The target is a DnaJ domain-containing protein from Bacillota.

Target sequence: MNDEEFRRTFGGYQGQQQGYGGYGQGSYANPLNDFKTKYKESCEVLGIPEDTNIYEVKTAYRKMAKKYHPDINKDPGATEMFQKINEAYEFLSEENINRYKQMNKN

Starting nanobody, numbered sequentially along the chain: EVQLLESGGGEVQPGGSLRLSCAASGFTISKALMSWYRQAPGKQREWVSVILPDGYALYAESVKGRFTISRDNAKNTLYLQMSSLRAEDTAVYYCAKKVFYREGGIVKARNYWGQGTLVTVKP

Predicted structure:
């Protein structure tokens, strides 16, 4: 299924599970903490609150994509930021938003 | 492999309309960053429009309100509907798939290109 060109496009930065070096603080990667950390990072990348919804996510994504699109923004680092924006958008699916809300309920 | 095949170019009078098509193969168009570019004689290739994976479209200021990018995921085909055409829209139009790569620790982008289709707006 995976389009090799699409995988190659994003695979250079997310080619396997989201095992980030940032989890090195504390030495342990806990799957629940890894999810919460990725969720929070994704919201930060898009500039939205953690108490969000799919509508807010899509709106923020489109604004950020316009700001950092490589053909629109020639500033250094814009291409990398654009890739982070796409990565955050893919992670902030409706399923993951609902999962995060359930984890923080009560 | 990635293939992009543009069609639909031709001659048109000022104020006229054309629809360009780009048949894609070797990848799923709805999961890619697909764009239209154009290159007028003696000019650099310039971006015209992009359709984001979620279907949202962005346009260069020079074509806003006149051009509409769209796709048909079942046919794996990208479109550019052009209307209110002007002499300055005369160019070879290219379909593109953007890909990203790392070079020396820096994230860069490049395009896979189609062969182009010529649009001529007669004076």

All structures and outcomes here are predictions, with no experimental testing behind them.

The first step makes two replacements in the nanobody's CDR2, Y56P and L58N, and predicted binding is much weaker. Originally, Tyr56 rests against the target's Arg62, and Leu58 against its Lys66. The variant has no reliable pose, perhaps because it loses packing surface or proline strains the backbone. The starting design remains the template, the best design so far, on which each step builds.

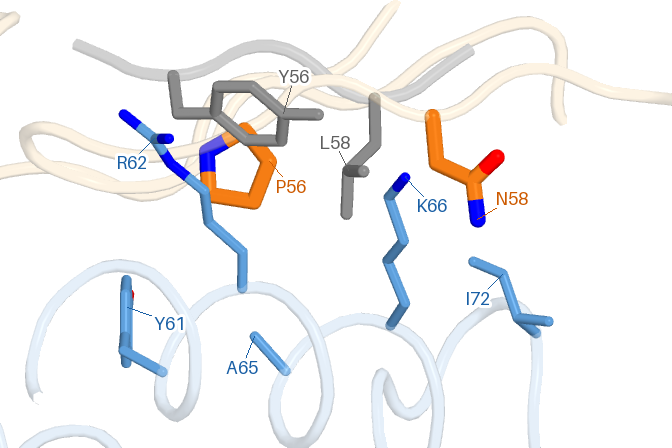
Y56P and L58N are shown with old side chains in gray, new ones in orange, and target residues, including Arg62 and Lys66, in blue. Each close-up shows one of several predicted models, with close polar atoms joined by dashes; a bond that most other predictions lack is treated as absent in the text.

Next, F27N, F100Q and R102F together are computed to be unfavorable. Of the original residues, only Phe100 packs steadily, against the target's Thr79 and Phe82. Polar glutamine may suit that patch poorly, but the variant cannot be placed with confidence.

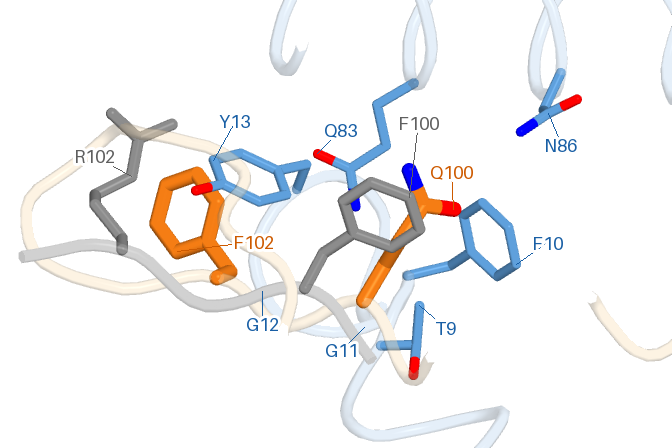
F100Q and R102F are overlaid on the template's pose, with target residues Tyr13, Gln83 and Asn86.

With L52Y and K108V, the nanobody is expected to be a weaker binder. Leu52 sits against the target's Tyr61 and Ala65, while Lys108 only grazes its Thr79. Tyrosine could be too bulky at 52, though no dependable pose is available to support this.

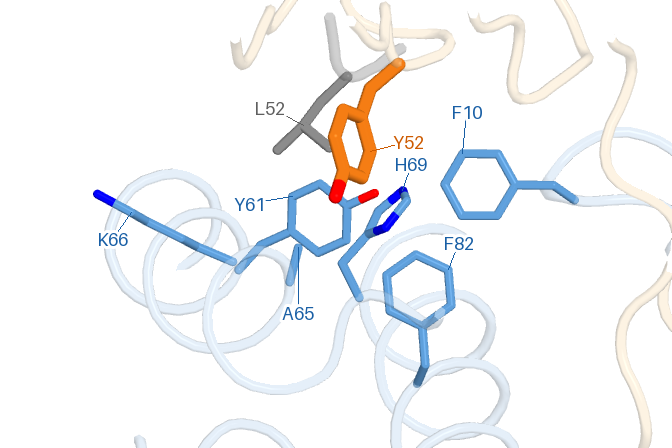
L52Y appears with target residues Tyr61, Ala65 and His69.

Combining A32L, L58D and I106R leaves predicted binding about the same. Position 58 gives up its packing on the target's Lys66, while Leu32 and Arg106 make little or no contact. The pose shifts, and the binder's Ser35 and Trp47 gain hydrogen bonds to the target's Asp71, possibly compensating. The template is unchanged.

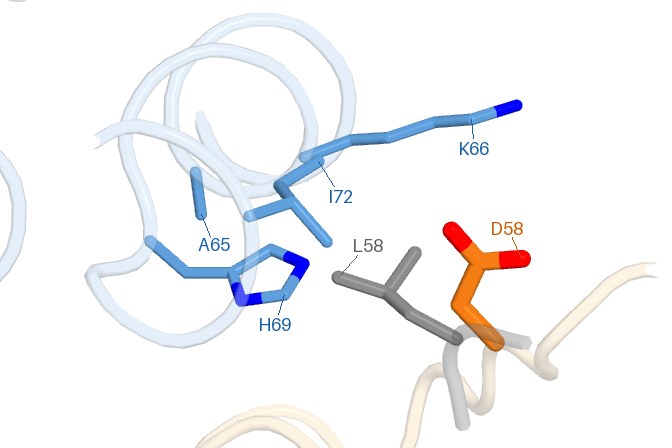
L58D is shown with target residues Lys66, His69 and Ile72.

Y56D, R102H and K108Y give weaker predicted binding. The pose becomes uncertain. Since the two CDR3 residues only brush the target in the template, the likelier cause is losing the Tyr56 ring beside the target's Arg62.

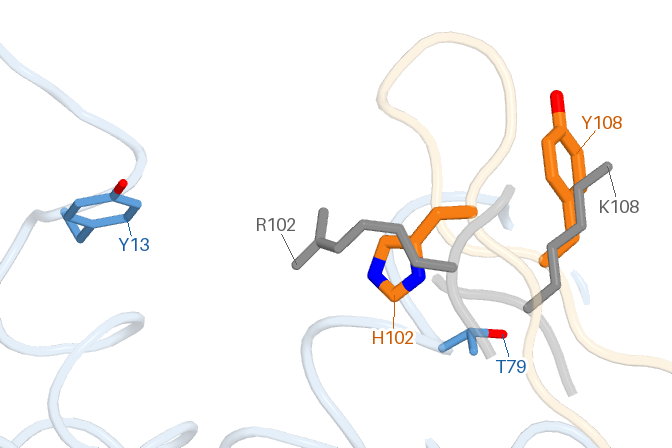
R102H and K108Y appear with target residues Tyr13 and Thr79.

F100L, alone in CDR3, is computed to be favorable. Leucine keeps the contact with the target's Phe82 and reaches its Gln83. As the binder shifts, its Arg102 forms a salt bridge with the target's Glu80, and its Leu52 meets the target's Arg62. A smaller hydrophobic side chain may let these neighbors settle better. This becomes the template.

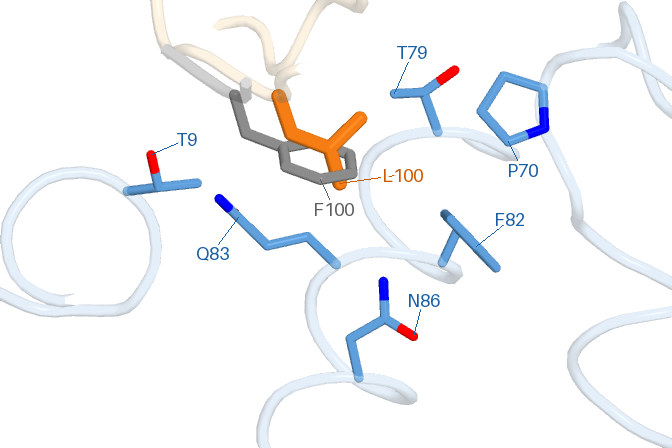
F100L is shown with target residues Thr79, Phe82 and Gln83.

Adding P53L and A109K makes predicted binding stronger. Where Pro53 simply touches the target's Tyr61, Leu53 forms a backbone hydrogen bond to it and extends to target residues Asn86 and Glu90. Position 109 trades contact with the target's Pro70 for a positive charge near its Lys74, so the CDR2 change looks the likelier contributor, though it is not isolated. Both replacements are carried forward.

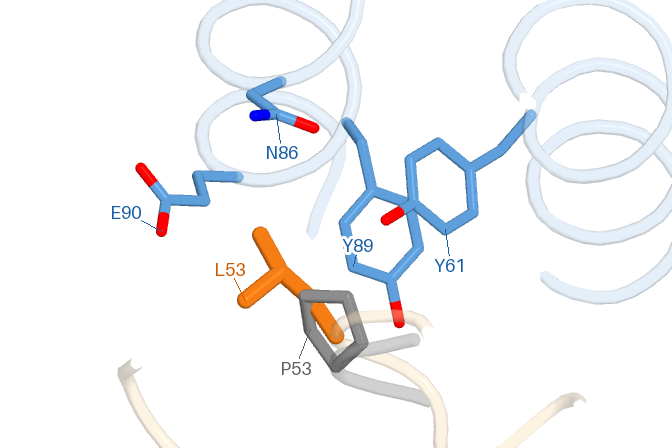
P53L appears with target residues Tyr61, Asn86, Tyr89 and Glu90.

The pair D54M and L58F is computed to be strongly unfavorable. Both new side chains pack against the target, but Asp54's salt bridge to the target's Arg62 disappears, as does Leu53's hydrogen bond to its Tyr61. Extra hydrophobic surface seems a poor substitute for these polar links.

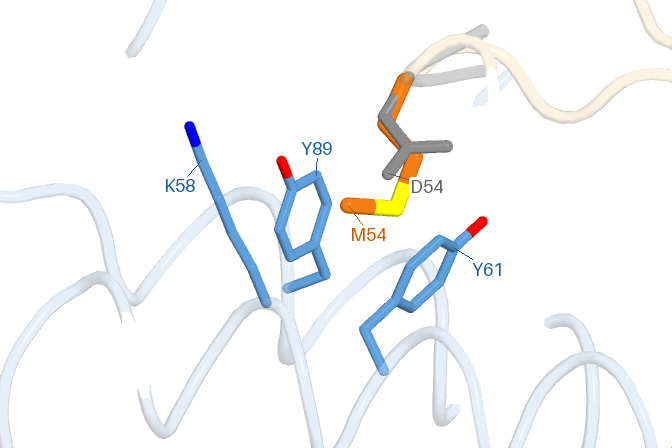
D54M is shown with target residues Lys58, Tyr61 and Tyr89, the template overlaid on the new pose.

After L100F, I106E and K108E, predicted binding is essentially unchanged. Phenylalanine touches the same target residues as leucine, and the glutamates hardly engage. Small gains and losses elsewhere may cancel as the pose shifts. The template keeps Leu100.

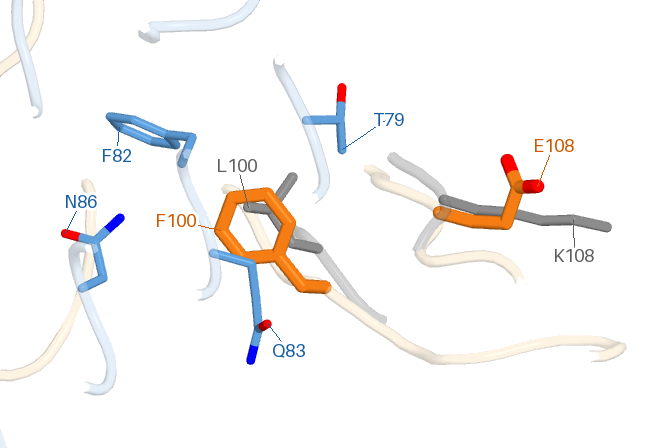
L100F and K108E appear with target residues Thr79, Phe82 and Gln83.

Y56Q alone is expected to give a much weaker binder. Glutamine still touches the target's Arg62, but the binder's Leu52 no longer does. An aromatic ring offers arginine a broad face for stacking, and may also hold it within reach of Leu52.

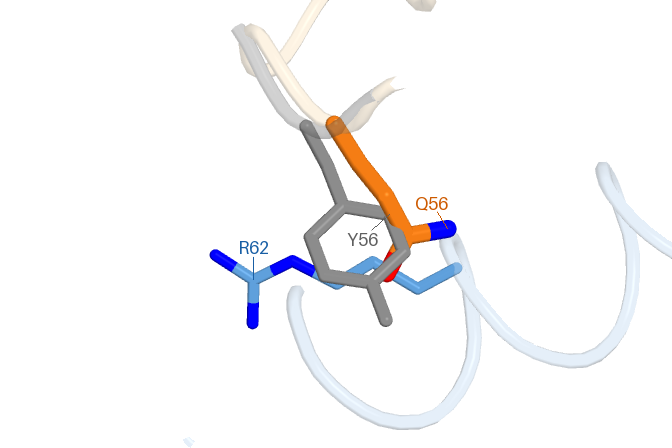
Y56Q is shown with the target's Arg62.

Predicted binding with L58V and L100F is much weaker. The shorter valine keeps the target's Lys66 but loses its Ile72, while position 100 keeps its partners. The binder's Ser35 hydrogen bond and Arg102 salt bridge also vanish. These indirect losses may matter, since earlier combinations tolerate changes at each position.

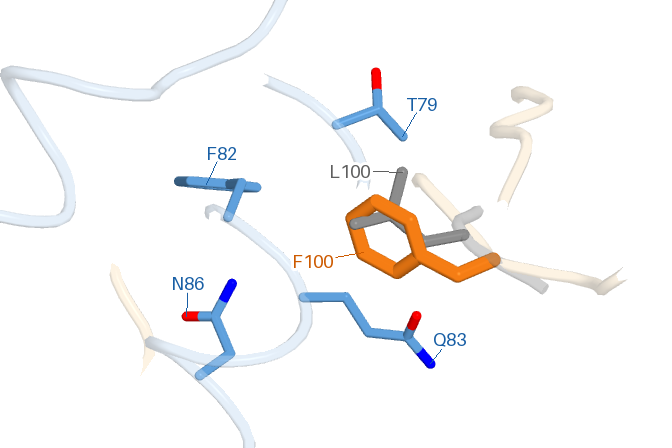
L100F appears with target residues Thr79, Phe82, Gln83 and Asn86.

The next step, L33F, S35Y and Y56L, is computed to be highly unfavorable. In CDR1, position 33 moves from the target's Phe82 to its Asn86, and position 35 switches its hydrogen bond from the target's Asp71 to its His69. Leu56 still meets the target's Arg62, but the binder's Leu52 and Leu53 lose contacts. Added CDR1 bulk or the missing ring at 56 could be responsible.

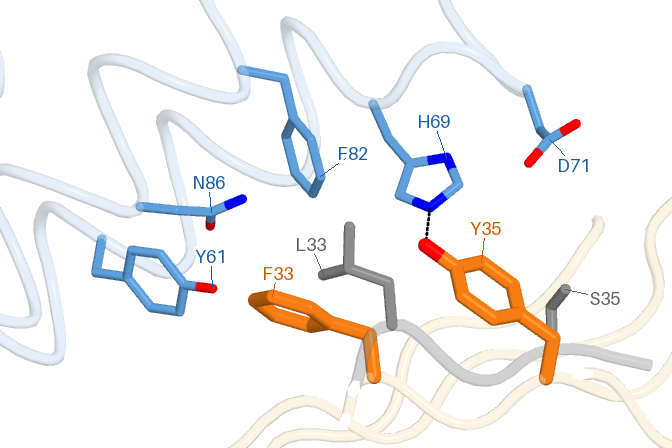
L33F and S35Y are shown with target residues His69, Asp71, Phe82 and Asn86.

Together, V50L, D54N and L100T make predicted binding much weaker. No convincing pose emerges. Asn54 lacks the charge that pairs with the target's Arg62, Thr100 offers its Phe82 less hydrophobic surface, and Leu50 adds bulk beside its His69; any of these might contribute.

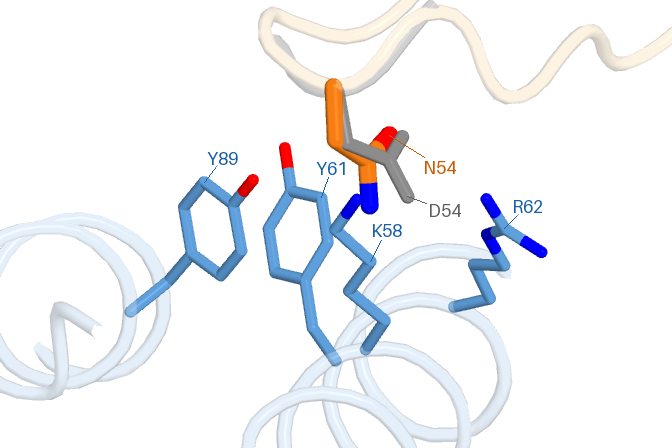
D54N is overlaid on the template's pose, with target residues Tyr61, Arg62 and Tyr89.

D54G by itself is computed to be strongly unfavorable. Aspartate lies against the target's Tyr61 and Tyr89 and pairs with its Arg62, whereas glycine only skims that Tyr89. The pose shifts and other contacts fall away. Lost charge, lost packing and a more flexible loop are all plausible causes.

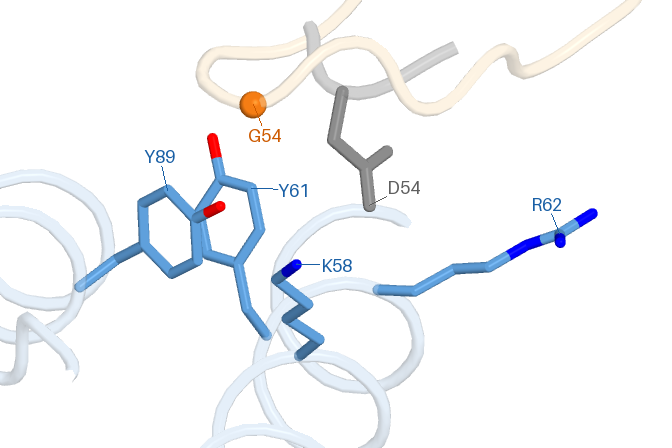
D54G appears with target residues Tyr61, Arg62 and Tyr89.

A variant carrying V50H, K98E and R110F is expected to be a stronger binder. His50 keeps valine's packing on the target's His69 and adds a hydrogen bond to it. Glu98 replaces a salt bridge to the target's Asp71 with a nearby like charge, but the binder's Lys109 takes over that bridge, which may offset the cost. Phe110 has no lasting contact. No replacement can be credited separately, and all three enter the template.

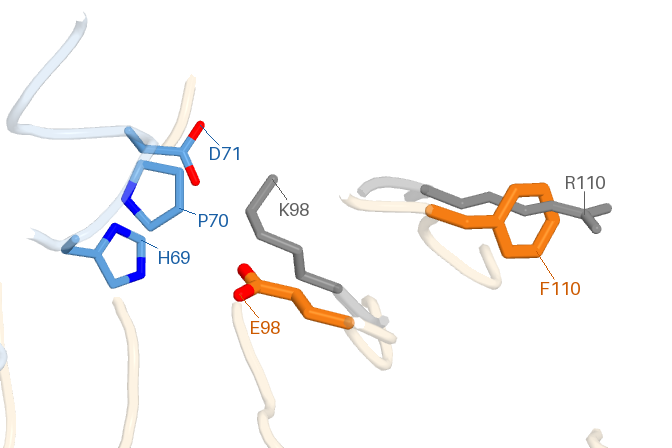
K98E and R110F are shown with target residues His69, Pro70 and Asp71.

With L53E, predicted binding is much weaker. Leucine lies among the target's Tyr61, Asn86, Tyr89 and Glu90. Glutamate would bring a negative charge close to that Glu90 and remove hydrophobic packing, which may explain why the variant finds no reliable pose.

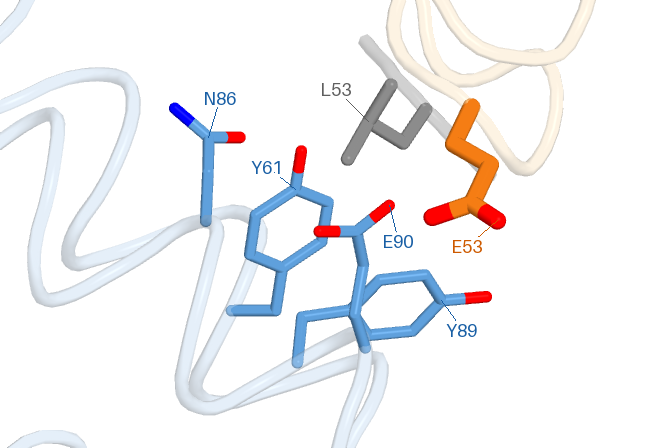
L53E is overlaid on the template's pose, with target residues Tyr61, Asn86, Tyr89 and Glu90.

Pairing L53F with Y56N is computed to be unfavorable. Both positions keep their target partners, so the contacts do not explain the result. The earlier Y56Q step suggests that losing the tyrosine ring contributes.

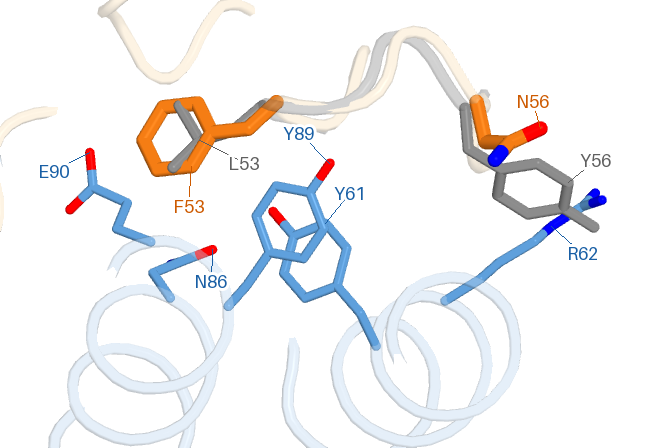
L53F and Y56N appear with target residues Tyr61, Arg62 and Tyr89, the template overlaid on the new pose.

The best design overall carries V50H, P53L, K98E, F100L, A109K and R110F. Its predicted binding is much stronger than the starting nanobody's, and its interface is modelled with confidence.

Final sequence: EVQLLESGGGEVQPGGSLRLSCAASGFTISKALMSWYRQAPGKQREWVSHILLDGYALYAESVKGRFTISRDNAKNTLYLQMSSLRAEDTAVYYCAKEVLYREGGIVKKFNYWGQGTLVTVKP

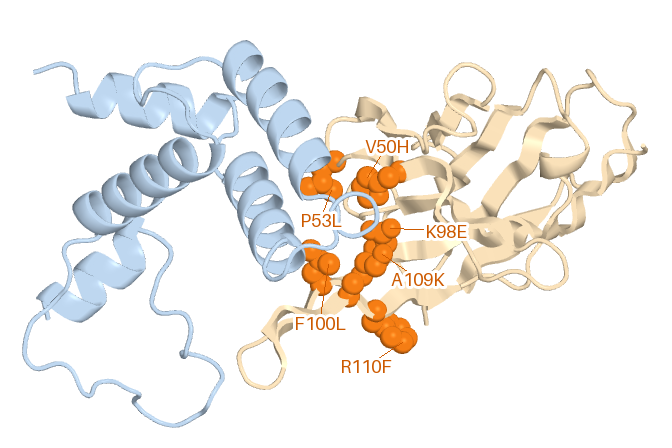
The final complex shows the target in pale blue, the binder in pale orange, and side chains that differ from the start as orange spheres.

Against this target, the predictions favor a CDR2 fitted to the helical surface around the target's Tyr61 and Arg62. That means leucines at binder positions 52 and 53 for packing, aspartate at 54 for the salt bridge, and tyrosine at 56 against the arginine. Single replacements give the clearest support for 53, 54 and 56.

In CDR3, they favor a hydrophobic residue at 100 against the target's Phe82, with leucine ahead of phenylalanine in the direct comparison. The target's loop is met by polar partners: the binder's His50 bonds to target His69, and its Tyr37 and Lys109 engage target Asp71, although none is tested alone.

The predictions argue against a negative charge at 53, removing the aspartate at 54, and giving up the ring at 56. On less certain evidence from combined replacements, they also disfavor polar residues at 100 and bulky aromatics at 33, 35 and 52.